Engineer: The starting design is a 65-residue minibinder: MKTVTVDGKEYRIIRKMLADFSQGEPKAYLRLEDVETGRRYAALVPNDPDEDFDDNIRRWLLENA

Its target is an Actinomycetota 3'(2'),5-bisphosphonucleoside 3'(2')-phosphohydrolase: MEDHEVAGLLAGEAGDLLLEIRDRAMAEGWSPNRLRDEGDRQAHRLLVDRLNGLRPHDALLSEEGQDDGARVDAERVWIVDPLDGTHDFGRPGSIEWAVHVALVVDGSPSAAAVCLPASRRLYGTAMSTAARPAERDRPVVITSRSQWGEAEEVAAAIGGVVRSCGSAGVKAMAVVAGSADVYVHPSGLYEWDACAPAGVAMAAGLDVHGVDGSRLQFNKARPVVPGLVISRPEYTVSVLGALRW

A model of the two together, with the target as the first chain:
């Protein structure tokens, strides 16, 4: 089984599990905190067990797992977020949560998948050379509900508007799918939030950078990247220029 | 709920997600259940609109079930 297929299958399996957990939580009347905790725990366990079965020699970095640092020297490292957007997952009716599965080789995602389970959609690497363009008058800059300031400056620089939602995966896939034009996360974030979205976006022909304009590198000892910018190529120079000022 | 039959065994499709992979044909993620035994499978199955999707599921089951 190829690495792209492993990423897709496992993101799909974890996403399917999360849908089952929400259905059970609704039927049994779970608290939001219990739902979030069970989602995190069970999706993490599934991904660990499946990766150990399919790739027993590859290293793993997971949001929910322990990180002893041995992975830094590994040739092949899976970087996963079993449930991106945990707060939204606990909210009744929210669709703003995702599963991230990526393989990193030589500091870059070589295979990745993002599952949007509530939307019944799965995105993987080896997509076409171009993201689907959206026909709209003003470009859309998508960001987190808490990060309006820099997003407004970026939108002003390209004549666009700001939209917010939860989950880094959901926001990144909005750009891939053409419902947004730029995703800006203006502060540092953990590698498991960024890696699979970055890998899928790059495979779709989008530009991906840190907020300082740097190329992102993964599997670092401290697993943090300097922000995340995913942009349609026609906006990249203006977007990065706005973030520097 | 939709089913597919292979070699006299009936399988239920209990989850479907559309999957976009650019280097390959379009795919679907499926959760399949053997109706008689309750055994479940997770599958990535080709979803090319020019092919019979049920035949792609049957082929996957013959190779993996």
């Amino acid at each position: 089984m190829e690495d792209h297929e492993v990423a897709g299958l496992l993101a799909g399996e974890a996403g399917d599990l999360l849908l089952e957990i929400r259905d059970r939580a609704m039927a049994e009347g779970w608290s939001p905190n219990r739902l979030r905790d069970e989602g995190d725990r069970q999706a993490h366990r599934l991904l660990v067990d499946r990766l150990n079965g399919l790739r027993p020699h590859d290293a793993l970095l997971s949001e929910e797992g322990q990180d002893d640092g041995a992975r830094v020297d590994a040739e092949r490292v899976w970087i996963v977020d079993p449930l991106d957007g945990t707060h939204d997952f606990g909210r009744p009716g929210s669709i703003e949560w995702a599963v991230h599965v990526a393989l990193v080789v030589d500091g870059s995602p070589s295979a990745a998948a993002v599952c949007l389970p509530a939307s019944r959609r799965l995105y993987g690497t080896a997509m076409s050379t171009a993201a689907r363009p959206a026909e709209r008058d003003r470009p859309v800059v998508i960001t987190s509900r808490s990060q309006w300031g820099e997003a407004e400056e970026v939108a002003a620089a390209i004549g666009g508007v700001v939209r917010s939602c939860g989950s880094a995966g959901v926001k990144a896939m909005a750009v891939v799918a053409g419902s947004a034009d730029v995703y800006v996360h203006p502060s540092g974030l953990y590698e498991w939030d960024a890696c699979a979205p970055a890998g899928v976006a790059m495979a779709a022909g989008l530009d991906v950078h840190g907020v300082d304009g740097s190329r992102l590198q993964f599997n670092k000892a401290r697993p943090v990247v300097p922000g995340l910018v995913i942009s349609r190529p026609e906006y990249t120079v203006s977007v990065l220029g706005a973030l520097r000022w | 709920m939709k089913t597919v039959t292979v070699d006299g065994k009936e399988y239920r499709i209990i989850r479907k997600m559309l999957a976009d992979f650019s280097q390959g044909e379009p795919k679907a993620y499926l959760r399949l259940e053997d109706v008689e035994t309750g055994r479940r499978y997770a599958a990535l199955v080709p979803n090319d609109p020019d092919e019979d999707f049920d035949d792609n599921i049957r082929r996957w089951l013959l190779e993996n079930a």

How does the binder sit?

Analyst: Its second strand pairs with the target's R120–G124 strand, while its third and fourth cover the acidic helix spanning target E5–E20. All structures and effects here come from a computer's assessment of the interface, not from measurement.

Engineer: Binder S22 grazes target T125 and A126, and binder L44 rests on target E5, G8 and L9. I can only afford improvements. Does S22→A/L44→I qualify?

Analyst: No, predicted binding is flat. A22 gains a backbone hydrogen bond to target M127, but I44 loses target E5, perhaps an even trade. The start remains the incumbent.

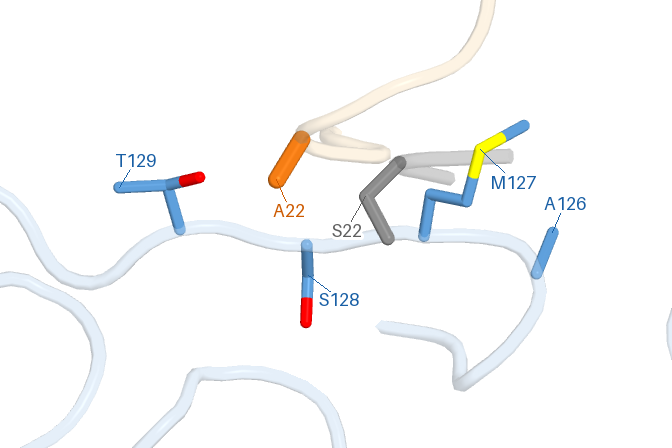
S22→A near target A126–T129, with the old side chain gray, the new orange and target residues blue. Dashes in these pictures mark polar contacts in a single prediction; the description keeps to bonds found in a majority of the models.

Engineer: Binder L18 makes backbone bonds to target R120 and L122. Plainly, does L18→F/L44→F help or harm?

Analyst: It harms modelled binding. F18 reaches target R121, but F44 loses target E5, and hydrogen bonds from binder D20 and Y29 disappear. The added bulk may unseat the sheet.

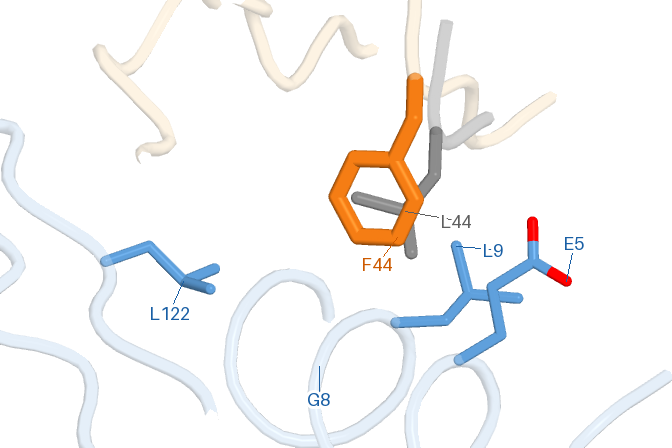
L44→F beside target E5, G8, L9 and L122.

Engineer: Binder Y29 lies against target L9, G12, E13 and D16, hydrogen-bonding to D16. What's the verdict on Y29→K?

Analyst: Very unfavourable in prediction, with no reliable placement. Lysine complements the acids but probably cannot replace a flat ring over glycine.

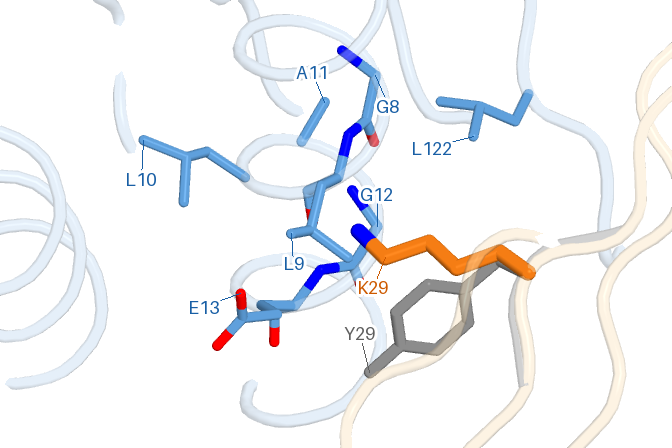
Y29→K laid onto the earlier pose, beside target G8–E13 and L122.

Engineer: Is Y29→L, at that same helix contact, worth paying for?

Analyst: No, expected binding falls steeply, and the pose is again uncertain. Hydrophobicity alone seems insufficient.

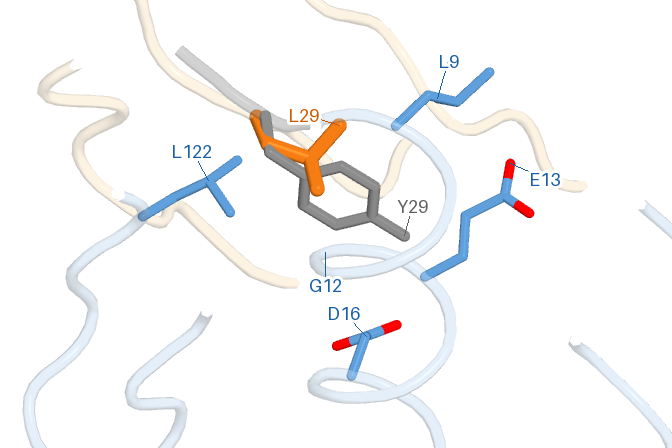
Y29→L near target L9, G12, E13 and D16.

Engineer: Binder R40 forms a salt bridge with target E20. Does Y29→S/R40→Y help or hurt?

Analyst: It hurts predicted binding badly. S29 only brushes target G12 and L122, and Y40 holds no lasting contact. Losing the ring at 29 could explain it, though the changes aren't separated.

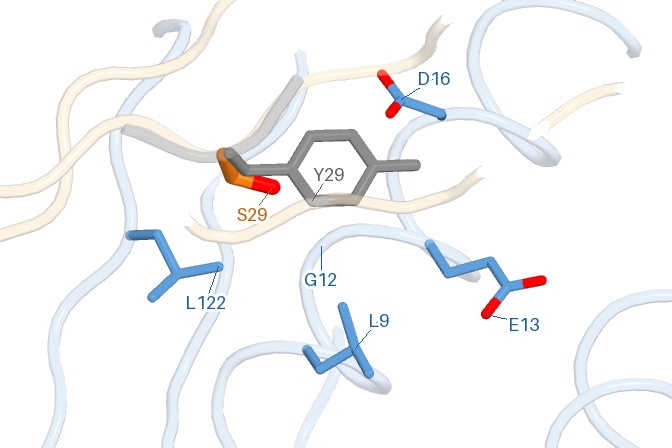
Y29→S near target L9, G12, E13, D16 and L122.

Engineer: Binder R15 touches target L19 and bridges to D16, close to the target's like-charged R120. Binder F21 covers target G124. Your verdict on R15→K/F21→Y?

Analyst: Much weaker computed binding, without a trustworthy pose. Both changes look conservative, and no contacts show which matters.

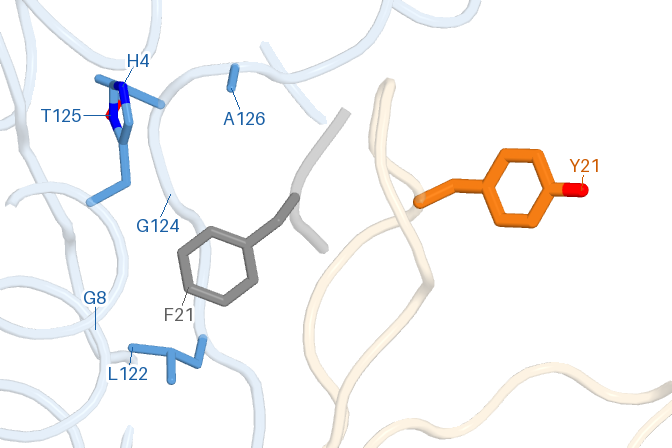
F21→Y laid onto the earlier pose, near target H4, G8, L122 and G124.

Engineer: Does L18→D, where the binder's backbone pairs with target R120 and L122, earn a place?

Analyst: No, predicted binding holds level. Both backbone bonds persist, probably because they need no particular side chain.

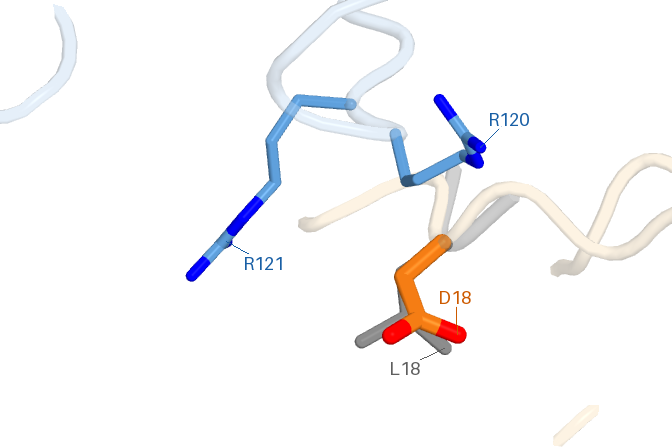
L18→D beside target R120 and R121.

Engineer: Is S22→V, at that light touch on target T125 and A126, a help or a harm?

Analyst: Neither, in the model. V22 meets target A204 and makes a backbone bond to target G124, yet these additions bring no clear benefit.

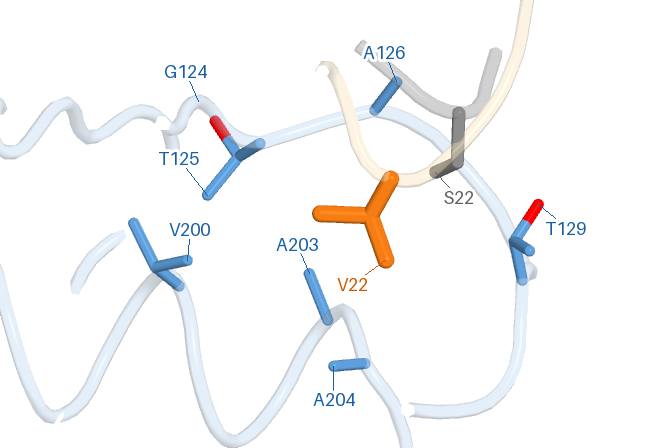
S22→V among target G124–A126, T129, A203 and A204.

Engineer: Binder K16 skims target R120, and binder R15 bridges to target D16. How do you judge R15→E/K16→I?

Analyst: Strongly unfavourable for predicted binding, with no settled pose. Glutamate may be repelled by target D16 and E20, though isoleucine could contribute.

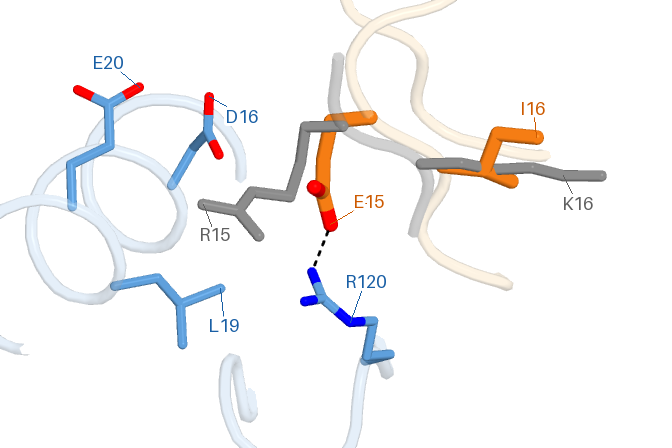
R15→E/K16→I near target D16, L19, E20 and R120.

Engineer: Binder D20 has a salt bridge to target R121 and backbone bonds to L122 and G124. Does R15→M/D20→F make my budget?

Analyst: It does: predicted binding rises, giving a new incumbent. M15 packs against target D16, L19 and R120, while F20 keeps the backbone bonds and lies on target R121 and Y123. Better packing and relief of the arginine repulsion plausibly outweigh the lost salt bridges, but neither change can claim sole credit.

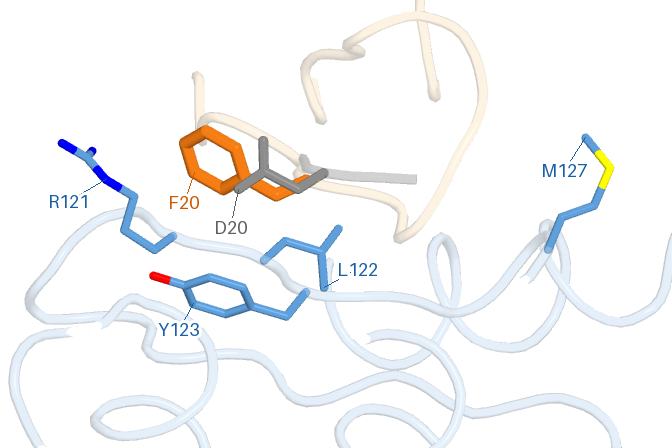
D20→F beside target R121, L122, Y123 and M127.

Engineer: Binder L18 now also leans on target R121. Does L18→D help or harm here?

Analyst: It helps, computationally, and joins the incumbent. D18 keeps the backbone bonds without forming a salt bridge, and binder Q23 gains a hydrogen bond to target T129. Perhaps an acid near the target's arginines matters more once binder D20 is gone, but the contacts don't establish that.

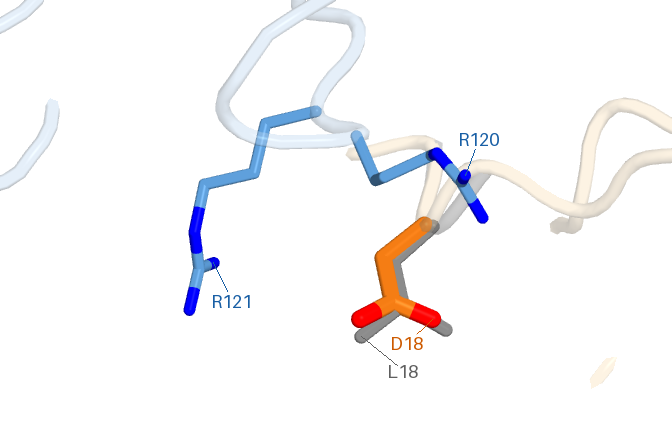
L18→D next to target R120 and R121.

Engineer: Binder R39 has no regular target contact, and binder L44 still covers target E5, G8 and L9. The verdict on R39→K/L44→I?

Analyst: Neutral for modelled binding, so the incumbent stays. K39 stays uninvolved, while I44 and binder K27 both lose target E5, suggesting those contacts are dispensable.

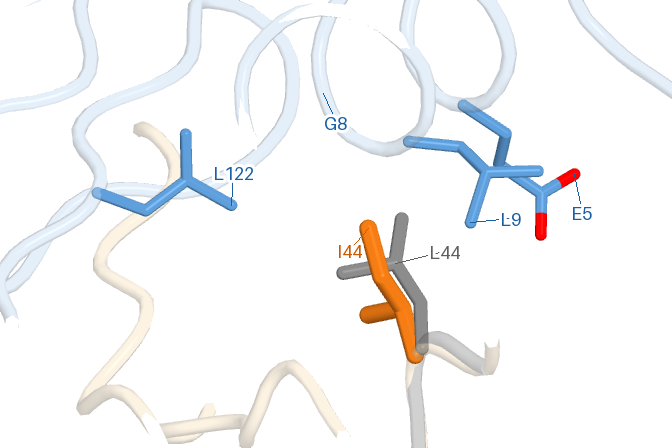
L44→I beside target E5, G8, L9 and L122.

Engineer: Binder M15 touches target D16, L19 and R120, and binder M17 touches target D16, C115 and R120. Is M15→R/M17→F worth funding?

Analyst: No, expected binding drops. F17 reaches further, to target G12, G15, L19 and P117, but R15 brings back repulsion from target R120 along with its salt bridge. That repulsion or a crowded ring could be responsible.

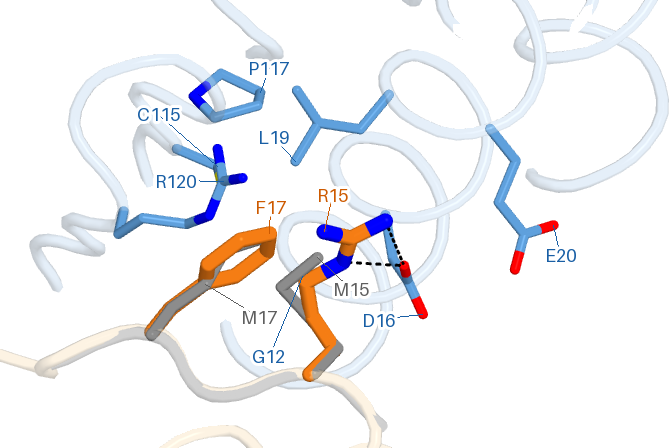
M15→R/M17→F near target G12, D16, L19, C115, P117 and R120.

Engineer: Binder F21 sits over target G124, and binder Q23 bonds to target T129. Does F21→S/Q23→W help or harm?

Analyst: It harms predicted binding. S21 scarcely reaches target G124 and A126, and W23 finds no stable partner, so both positions probably give up useful contact.

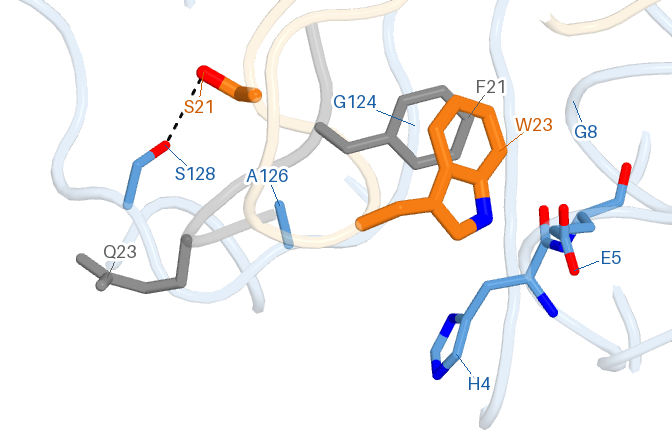
F21→S/Q23→W with the old binder laid onto the new pose, near target H4, E5, G8, G124, A126 and S128.

Engineer: What's the verdict on Q23→D/Y29→W, replacing that bond to target T129 and the tyrosine on the target's helix?

Analyst: Favourable: computed binding improves, and this becomes the incumbent. W29 covers the same target residues and hydrogen-bonds to target L9's backbone. D23 touches target A126 and makes a backbone bond to S128, while binder S22 bonds to the target's S128 and A130 backbone. The broader ring and better-anchored loop may both contribute.

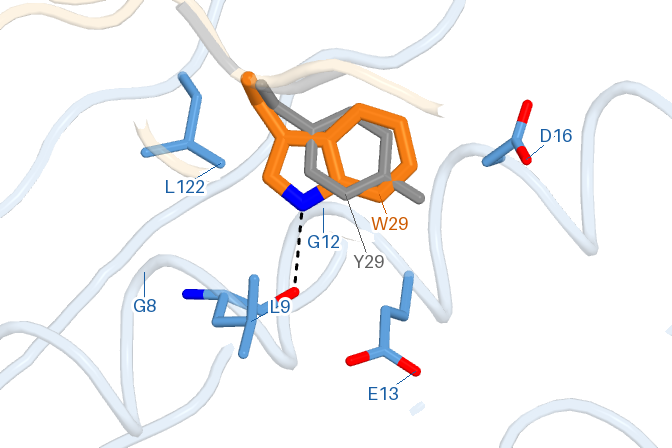
Y29→W against target G8, L9, G12, E13, D16 and L122.

Engineer: Binder F20 rests on target R121 and Y123, and binder W29 bonds to target L9. Does F20→E/W29→Y qualify as an improvement?

Analyst: It doesn't; predicted binding goes down. E20 and D18 of the binder bridge to target R121, and Y29 bonds to target D16, but binder F21 loses target L122 and binder D23 its bond to target S128. The added polar contacts apparently don't repay the lost packing.

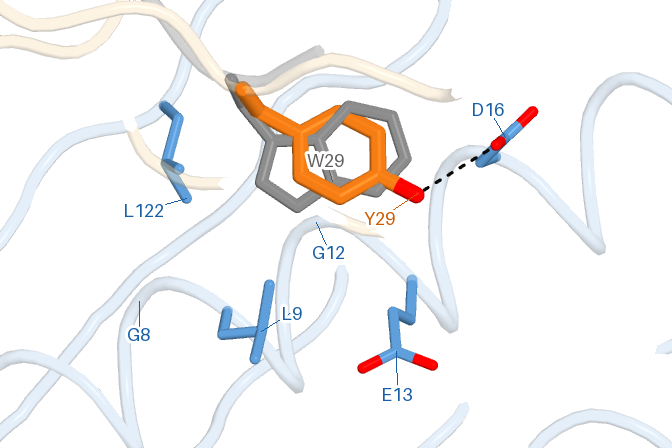
W29→Y against target G8, L9, G12, E13, D16 and L122.

Engineer: Which design comes out best?

Analyst: The incumbent carrying R15→M/L18→D/D20→F/Q23→D/Y29→W, with a confidently modelled interface and far better predicted binding than the start: MKTVTVDGKEYRIIMKMDAFFSDGEPKAWLRLEDVETGRRYAALVPNDPDEDFDDNIRRWLLENA

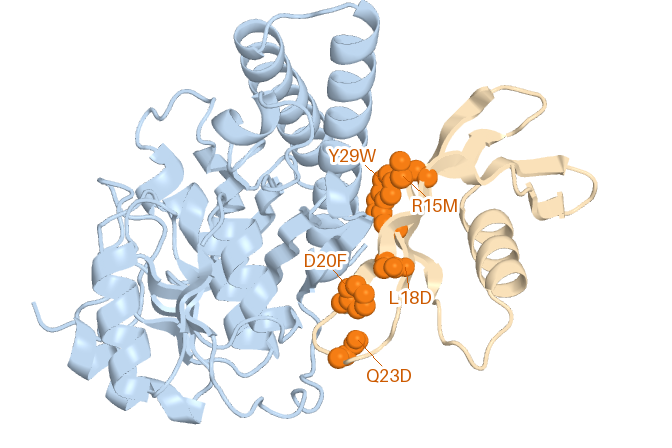
The final complex, with the target pale blue, the binder pale orange and side chains differing from the start as orange spheres.

Engineer: So what does this target want?

Analyst: The predictions favour backbone pairing from binder positions 18 and 20 to target R120–G124, extended by binder S22 and D23 along the following target loop. Binder position 29 wants a broad aromatic over target G12, with tryptophan in the best design. They also favour methionine at 15 together with phenylalanine at 20, then aspartate at 18. The best design retains M17, F21 and L44 for packing, with R31 and R40 facing the target's acids.

Avoid lysine, leucine or serine at binder position 29, and be wary of charge at 15 or extra bulk at 17, 18, 23 and 44, although those warnings, like serine's, rest on paired changes. More contacts or salt bridges don't by themselves improve predicted binding.